Substitutions in a minibinder against a Hymenobacter STAS/SEC14 domain-containing protein

The target is a STAS/SEC14 domain-containing protein from Hymenobacter.

Target sequence: MMPLLYFENAMGRVLEHPNGYALIRYHAGKRTLADVQDLLTNLGRLLQKRGWFKLLSDQRLLSPLSEEEQALILDYWQARQFMFGATVGAVLLANNHNTRLSFARVREQAHGSLRYHQFDSELAADVWLRQLER

Starting binder sequence: NLKKIKKLKKKVIKYFKWLKKKYPGLMTVKFKYGDGHIIIEAQPPEPPHHHHHKKKKKKLEKLFKEFMEGFKLLRLLNKALRKEKKKKKKKQ

Backbone model:
């Protein structure tokens, strides 16, 4: 069974995964701050529509996050955890070293509101996500 | 400066109290103080049964944007608190 496309823009794709989690596949290259906002908004809509709390975040092609993007992502996840409870993520690490550093800054500032585990294969991430219970 | 931090702290607390009134009766808001930061913790209500209501969806999205603004204010406060802590460490 294939993941179903829910939303796409310059930043990436949000998909419904048949194993009961949201999947984000980030695009390489340039995007606007509005693209980041719209991607996260549609992720939240999908999680709400399905009653899901799990995310597979494929960051392998993601370019480094600007300070403005880091702030937006931080504010988003803190608000989301506050209103809807924790979302648990599996992350496929970015290939770009500076991307990994910029995302780590978001995680540090989140103080537990951005909860994820890192994986080097999508199969391992999928297995881990499937075994999680609320 | 400490006076500016104190004013921003009051603004953050007032904003989250206002949000609690708009999301009536179903959460507890706790302010926790960590090393150079403030954390706001809430116990949200149990998730409701999944019913798709377009009007309820719009109301939740508006409320979510209001919470995002609240967390922006908190982030600015925490940035100011961290700068003040760094100034104290440099004087030692």
């Amino acid at each position: 069974m294939m993941p179903l496309l829910y939303f796409e823009n310059a930043m990436g794709r949000v998909l419904e995964h048949p194993n009961g989690y949201a999947l984000i596949r980030y695009h390489a290259g340039k995007r606007t701050l509005a693209d980041v906002q719209d991607l996260l908004t549609n992720l939240g809509r999908l999680l709400q529509k399905r009653g899901w709390f799990k995310l597979l975040s494929d960051q392998r092609l993601l370019s480094p996050l600007s300070e403005e993007e880091q702030a937006l992502i931080l504010d988003y996840w803190q608000a989301r955890q506050f209103m809807f409870g924790a979302t648990v993520g599996a992350v496929l690490l970015a290939n770009n070293h500076n991307t990994r550093l910029s995302f780590a800054r978001v995680r540090e500032q989140a103080h537990g509101s951005l909860r994820y585990h890192q994986f080097d294969s999508e199969l391992a991430a999928d297995v881990w996500l499937r075994q999680l219970e609320r | 400066n400490l006076k500016k931090i104190k004013k921003l702290k009051k603004k953050v607390i007032k904003y989250f109290k206002w949000l609690k009134k708009k999301y009536p009766g179903l959460m507890t808001v706790k302010f926790k103080y960590g090393d150079g930061h403030i954390i706001i913790e809430a116990q949200p209500p149990e998730p409701p049964h999944h019913h798709h209501h377009k009007k309820k969806k719009k109301k939740l999205e508006k409320l979510f944007k209001e919470f995002m603004e609240g967390f922006k204010l908190l982030r600015l406060l925490n940035k100011a608190l961290r700068k003040e802590k760094k100034k104290k460490k440099k004087k030692q």

All structures and outcomes here are computed predictions for the binding interface, not measurements.

The first step substitutes F to Y at position 71, in the binder's second helix, where F71 rests against target Q78, A79 and F82. The modelled interaction gets much weaker, and the starting design remains the current lead. The variant has no reliable placement on the target. Tyrosine adds only a hydroxyl, so the site may lack room or a partner for that polar group.

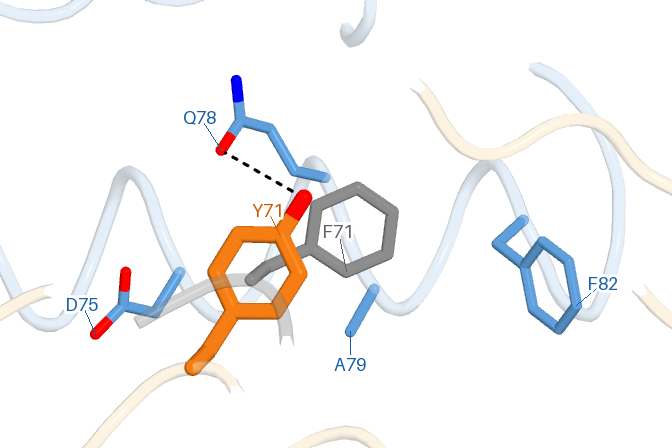
F to Y at position 71, with the old side chain gray, the new one orange, and target D75, Q78, A79 and F82 blue. Here and below, any dashes link polar atoms that lie close in one sampled model; the text goes by what most predictions agree on, which may be fewer bonds.

Step 2 combines P to T at position 44, M to I at position 68 and K to P at position 72. Loop residue P44 grazes target F82 and M83; in the second helix, M68 lies against target D75, Y76 and A79, and K72 just reaches D75. The variant scores far below the current lead. Its placement is uncertain, possibly because proline disrupts the helix, though the three effects cannot be separated.

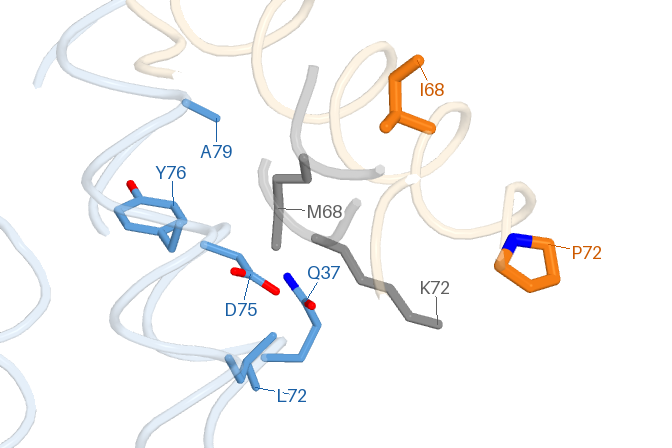
M to I at position 68 and K to P at position 72, overlaid on the earlier pose near target D75, Y76 and A79.

Step 3 changes K to H at position 72, replacing the lysine that brushes target D75. Predicted affinity is lower. Histidine keeps that light contact, while binder H37 loses its packing against target H111. A mostly neutral histidine may complement the acidic D75 less well than lysine does.

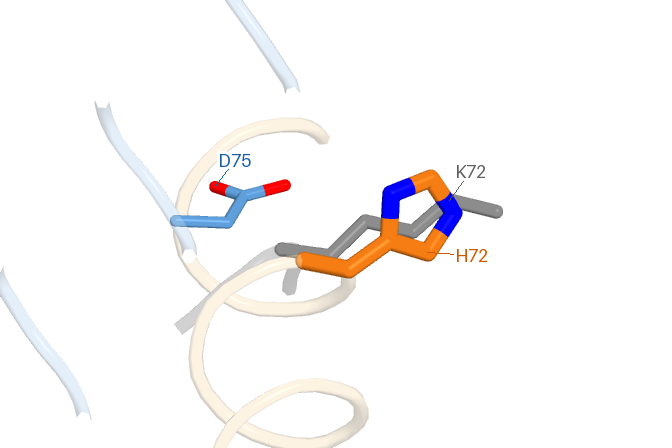
K to H at position 72, beside target D75.

Step 4 makes F to W at position 16, K to H at position 57 and E to H at position 61. Of these helical residues, only E61 has a steady partner, forming a salt bridge with target R45. The result scores about level with the current lead, which stays. The bridge is gone, H61 and H57 skim target T41 and Q48 respectively, and W16 makes no lasting contact. Binder H37 leaves target H111, while binder P45 gains packing against target M83 that may offset the losses.

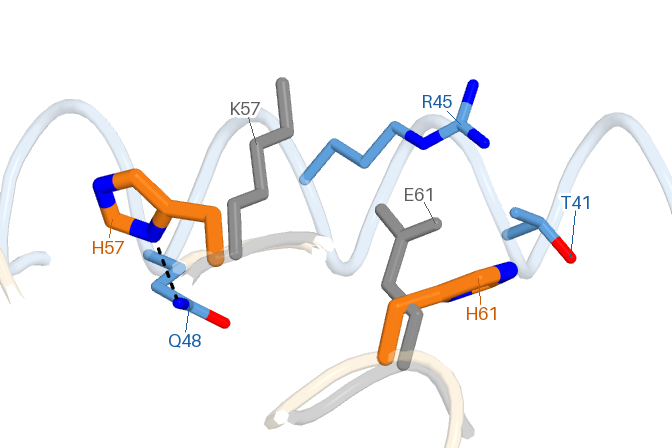
K to H at position 57 and E to H at position 61, with target T41, R45 and Q48.

Step 5 substitutes E to A at position 61, changing only the partner of target R45. The modelled interaction gets weaker. Alanine finds no steady contact, although binder P45 again meets target M83. The salt bridge probably helps, and the other changes in step 4 may have masked its loss.

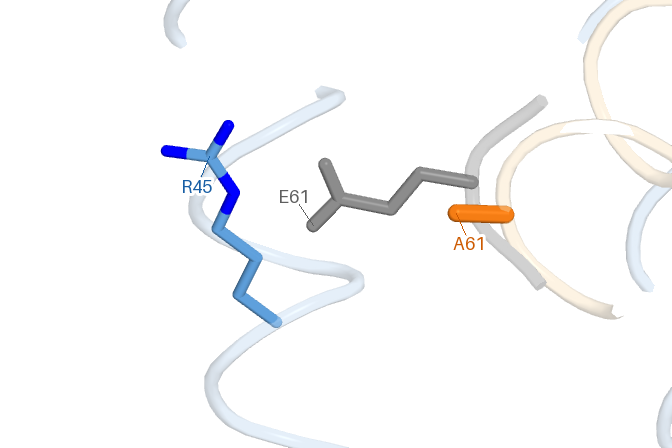
E to A at position 61, with target R45.

Step 6 brings H to Q at position 52, F to M at position 71 and R to L at position 75. Loop residue H52 grazes target K49, and F71 contacts target Q78, A79 and F82. One helical turn along, R75 lies against target A71, L74 and D75 and forms a salt bridge with D75. Predicted affinity is far lower. No dependable complex emerges; losing both an aromatic ring and a charge pair is a plausible cause.

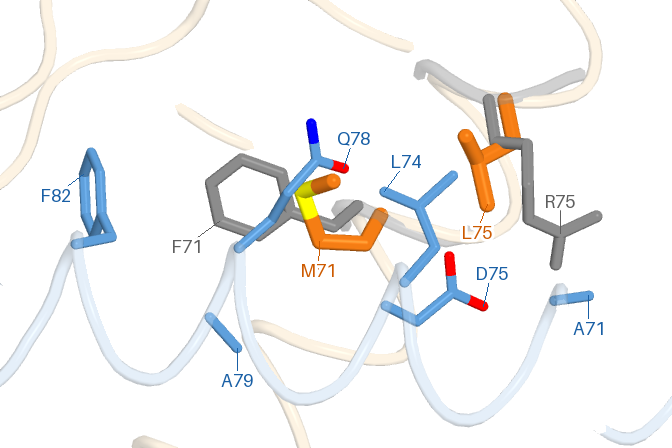
R to L at position 75 and F to M at position 71, overlaid on the earlier pose near target L74, D75, Q78 and F82.

Step 7 alters the second helix with F to Y at position 67, F to Y at position 71 and K to E at position 72. F67 sits against target F82 and M83, F71 against target Q78, A79 and F82, and K72 lightly against target D75. This scores far below the current lead, with no settled placement. The tyrosine at 71 is costly by itself in step 1, so little can be concluded about the other two.

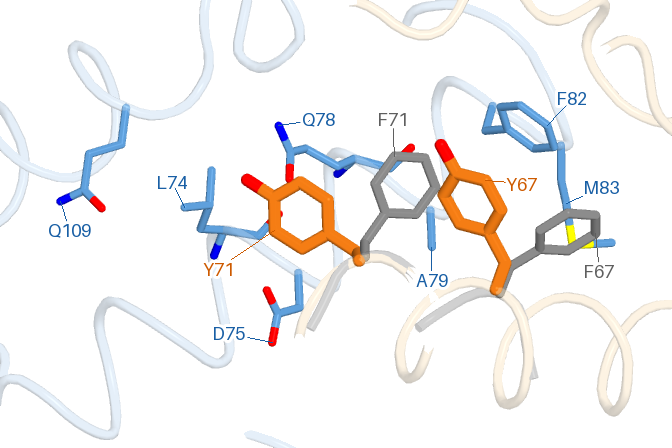
F to Y at positions 67 and 71, overlaid on the earlier pose near target Q78, A79, F82 and M83.

Step 8 makes V to H at position 29, A to Y at position 42 and F to W at position 64. Strand residues V29 and A42 meet target F82, the former only lightly, while helical F64 nestles among target Y76, A79, R80 and M83. The modelled interaction gets much weaker. The binder sits differently, with H29 on target G51, W64 on target T41, G44, R45 and F84, and Y42 without a steady partner. Three larger side chains together probably cannot fit the original arrangement.

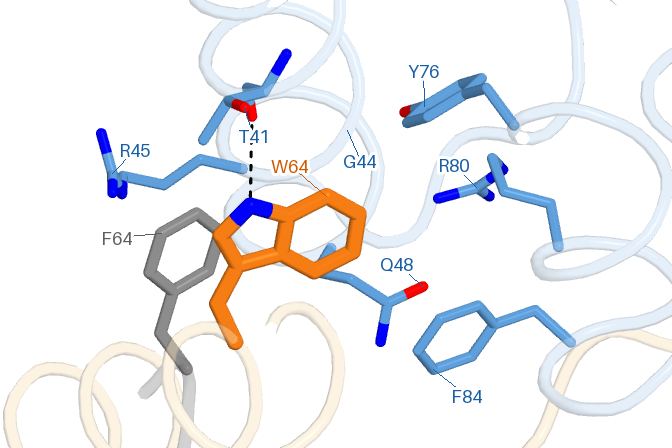
F to W at position 64, with the old binder overlaid on the new pose and target T41, G44, R45, Y76, R80 and F84.

Step 9 combines F to H at position 16, I to L at position 40 and F to P at position 67. F16 has no steady contact, I40 in the second strand meets target F82, and F67 meets target F82 and M83. Predicted affinity is much lower. The binder cannot be placed reliably, perhaps because proline, lacking a backbone amide hydrogen, distorts the contacting helix.

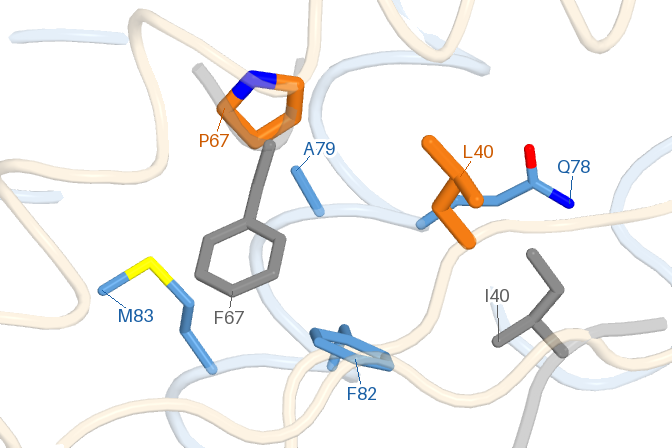
F to P at position 67 and I to L at position 40, overlaid on the earlier pose near target F82 and M83.

Step 10 changes H to A at position 37, in the second strand, where H37 leans on target H111. The variant scores above the starting design and becomes the current lead, so A37 is carried forward. Alanine only brushes H111, while binder Y23 now packs against target M83 and hydrogen bonds to its backbone. The smaller side chain may let the binder settle more comfortably, although these new contacts need not be the cause.

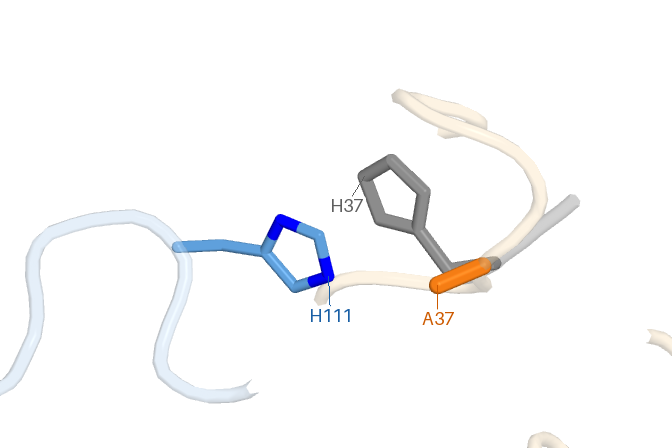
H to A at position 37, beside target H111.

Step 11 makes L to F at position 60, E to V at position 61 and F to D at position 71, all in the second helix. L60 skims target Q48 and M83, E61 pairs with target R45, and F71 covers target Q78, A79 and F82. The modelled interaction gets far weaker, and no reliable complex results. Putting a charge into a largely nonpolar site while removing a salt bridge is a likely reason.

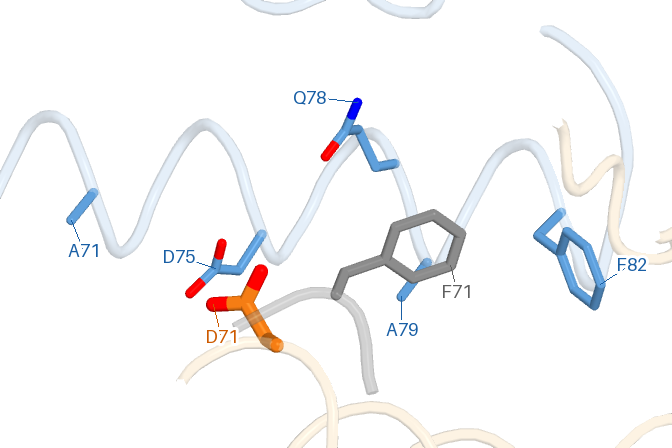
F to D at position 71, overlaid on the earlier pose near target D75, Q78, A79 and F82.

Step 12 substitutes K to N at position 72, where lysine has only marginal contact with target D75. Predicted affinity is far lower, and the placement becomes uncertain. So light a contact does not explain so large a drop. Every replacement tried here gives up a full positive charge and favors a helix less than lysine, and either could matter.

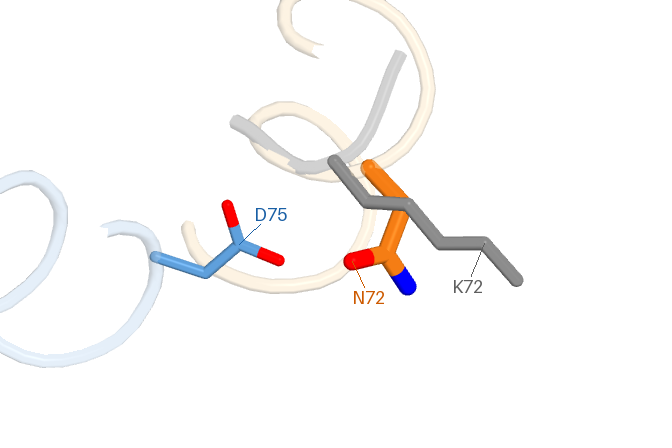
K to N at position 72, overlaid on the earlier pose beside target D75.

Step 13 changes F to R at position 71, replacing the ring that meets target Q78, A79 and F82. It scores far below the current lead, without a trustworthy pose. Despite the nearby target D75, a flexible, positively charged side chain appears to be a poor replacement for a flat nonpolar ring.

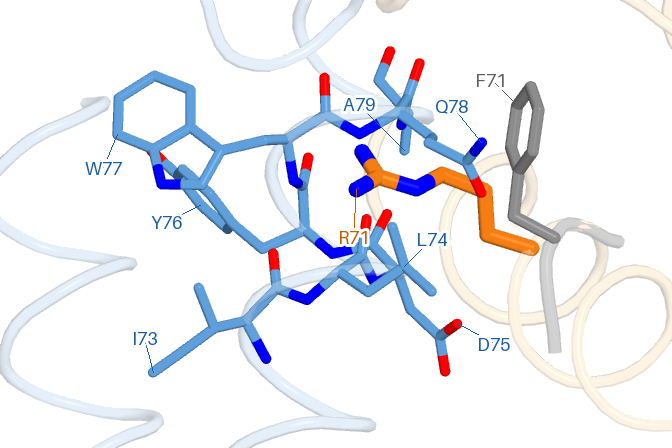
F to R at position 71, overlaid on the earlier pose near target D75, Q78 and A79.

Step 14 substitutes L to E at position 60, where leucine lightly touches target Q48 and M83. Predicted affinity is about unchanged, and the substitution is not kept. E60 packs against target M83 and F84, while binder Y23 loses both its hydrogen bond and its packing with M83. These changes may cancel, or may each matter little.

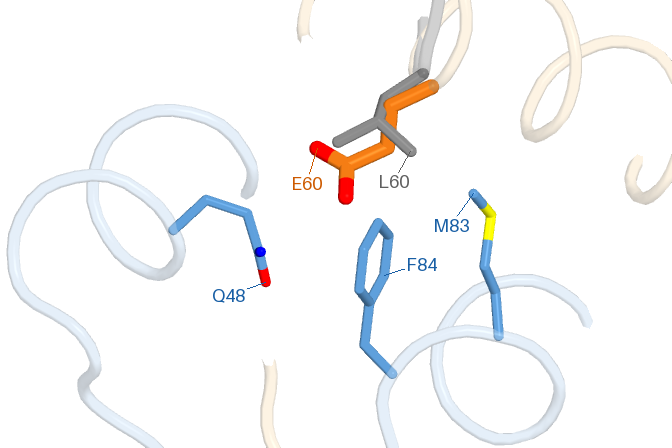
L to E at position 60, with target Q48, M83 and F84.

Step 15 makes F to L at position 64, whose ring lies among target Y76, A79, R80 and M83. The variant scores about the same as the current lead, so F64 stays. Leucine reaches the same residues. Binder P45 and M68 gain packing against target M83 and A79 respectively, and binder Y23 loses its hydrogen bond. This site seems content with nonpolar bulk, aromatic or not.

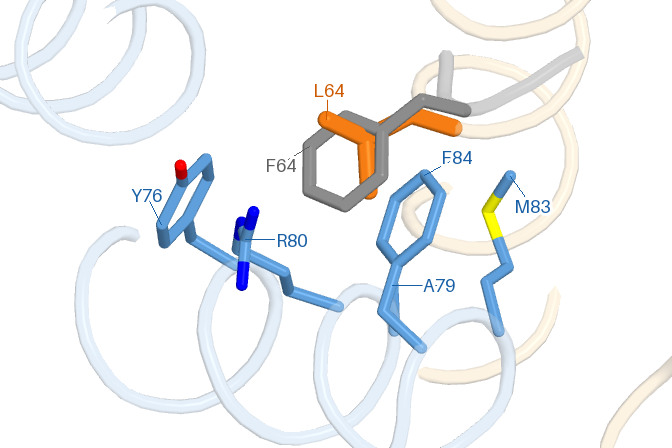
F to L at position 64, with target Y76, A79, R80 and M83.

Step 16 combines K to E at position 11, A to G at position 42 and F to Y at position 71. K11 in the first helix has no steady contact, A42 meets target F82, and F71 meets target Q78, A79 and F82. The modelled interaction gets much weaker. Y71 retains those partners and adds target D75, G42 only grazes F82, and E11 finds no partner. Binder P48 and R75 gain packing against target F84 and D75 respectively, while binder Y23 leaves target M83. The added contacts bring no net benefit, and as in step 1 the hydroxyl is a suspect.

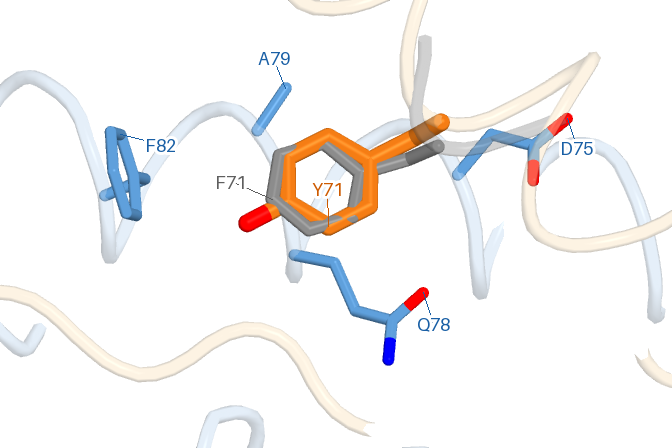
F to Y at position 71, with target D75, Q78, A79 and F82.

Step 17 makes V to A at position 29, E to P at position 41 and R to Q at position 75. In the strands, V29 rests on target F82 and E41 just reaches it, while R75 contacts target A71 and pairs with target D75. Predicted affinity is far lower, with no dependable placement. Reduced packing, a proline within a strand and the missing salt bridge could each contribute.

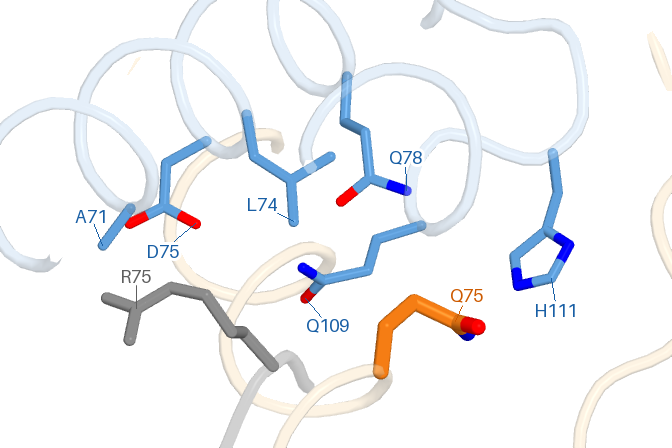
R to Q at position 75, overlaid on the earlier pose near target A71, L74 and D75.

Step 18 brings A to G at position 42, Q to S at position 43 and F to V at position 67. A42 meets target F82, loop residue Q43 has no steady contact, and F67 lies against target F82 and M83. The modelled interaction gets stronger, and this variant becomes the current lead. V67 keeps both partners and adds target A79, while G42 and S43 skim F82. Binder F16 now reaches F82 too, and binder Y23 loses its contacts with M83. Smaller side chains may let target F82 sit deeper in the binder, but no single substitution can be credited.

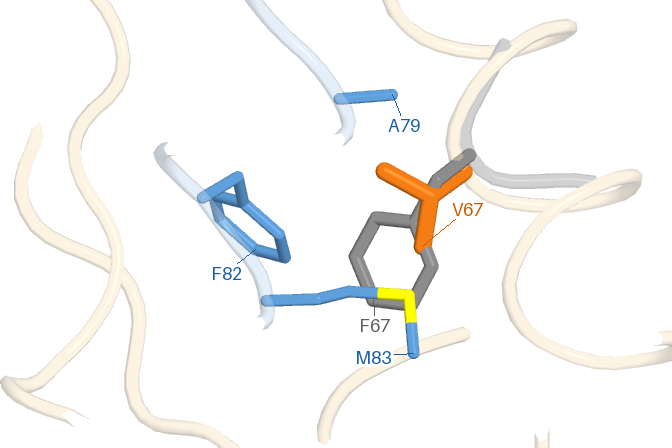
F to V at position 67, with target A79, F82 and M83.

The step 18 design is the best overall and scores above the start, with a confidently predicted interface. It carries H to A at position 37, A to G at position 42, Q to S at position 43 and F to V at position 67.

Final binder sequence: NLKKIKKLKKKVIKYFKWLKKKYPGLMTVKFKYGDGAIIIEGSPPEPPHHHHHKKKKKKLEKLFKEVMEGFKLLRLLNKALRKEKKKKKKKQ

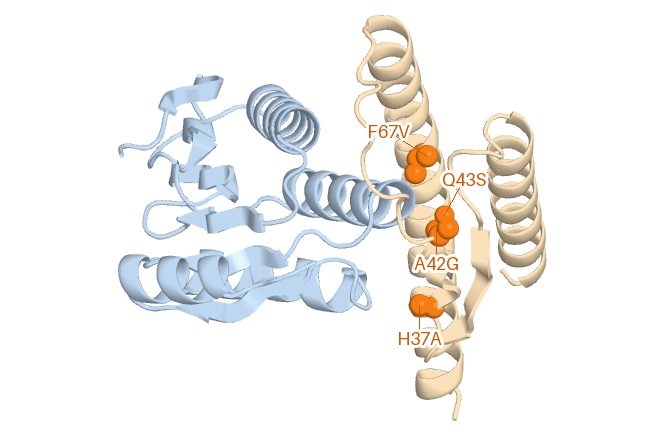
The final complex, with the target pale blue, the binder pale orange and side chains that differ from the start as orange spheres.

The predictions favor a binder that wraps nonpolar side chains around the target helix bearing A79, F82 and M83. Binder F16, M27, V29, I40, V67 and F71 surround target F82, binder L63, F64 and V67 cover target M83, and binder M68 lies over target D75, Y76 and A79. Position 71 favors phenylalanine over everything tried, whereas position 64 also accepts leucine. Smaller residues are favored at position 37, facing target H111, and as a group at positions 42, 43 and 67.

Around this core, the predictions favor complementary charges: binder E61 opposite target R45, and binder R75 and K72 near target D75, although R75 is only ever changed alongside other residues. They disfavor polar or charged groups at position 71, replacing the lysine at 72, and enlarging positions 29, 42 and 64 together. Every variant that puts proline into the binder's second helix or second strand also has far lower predicted affinity, though each carries other substitutions too.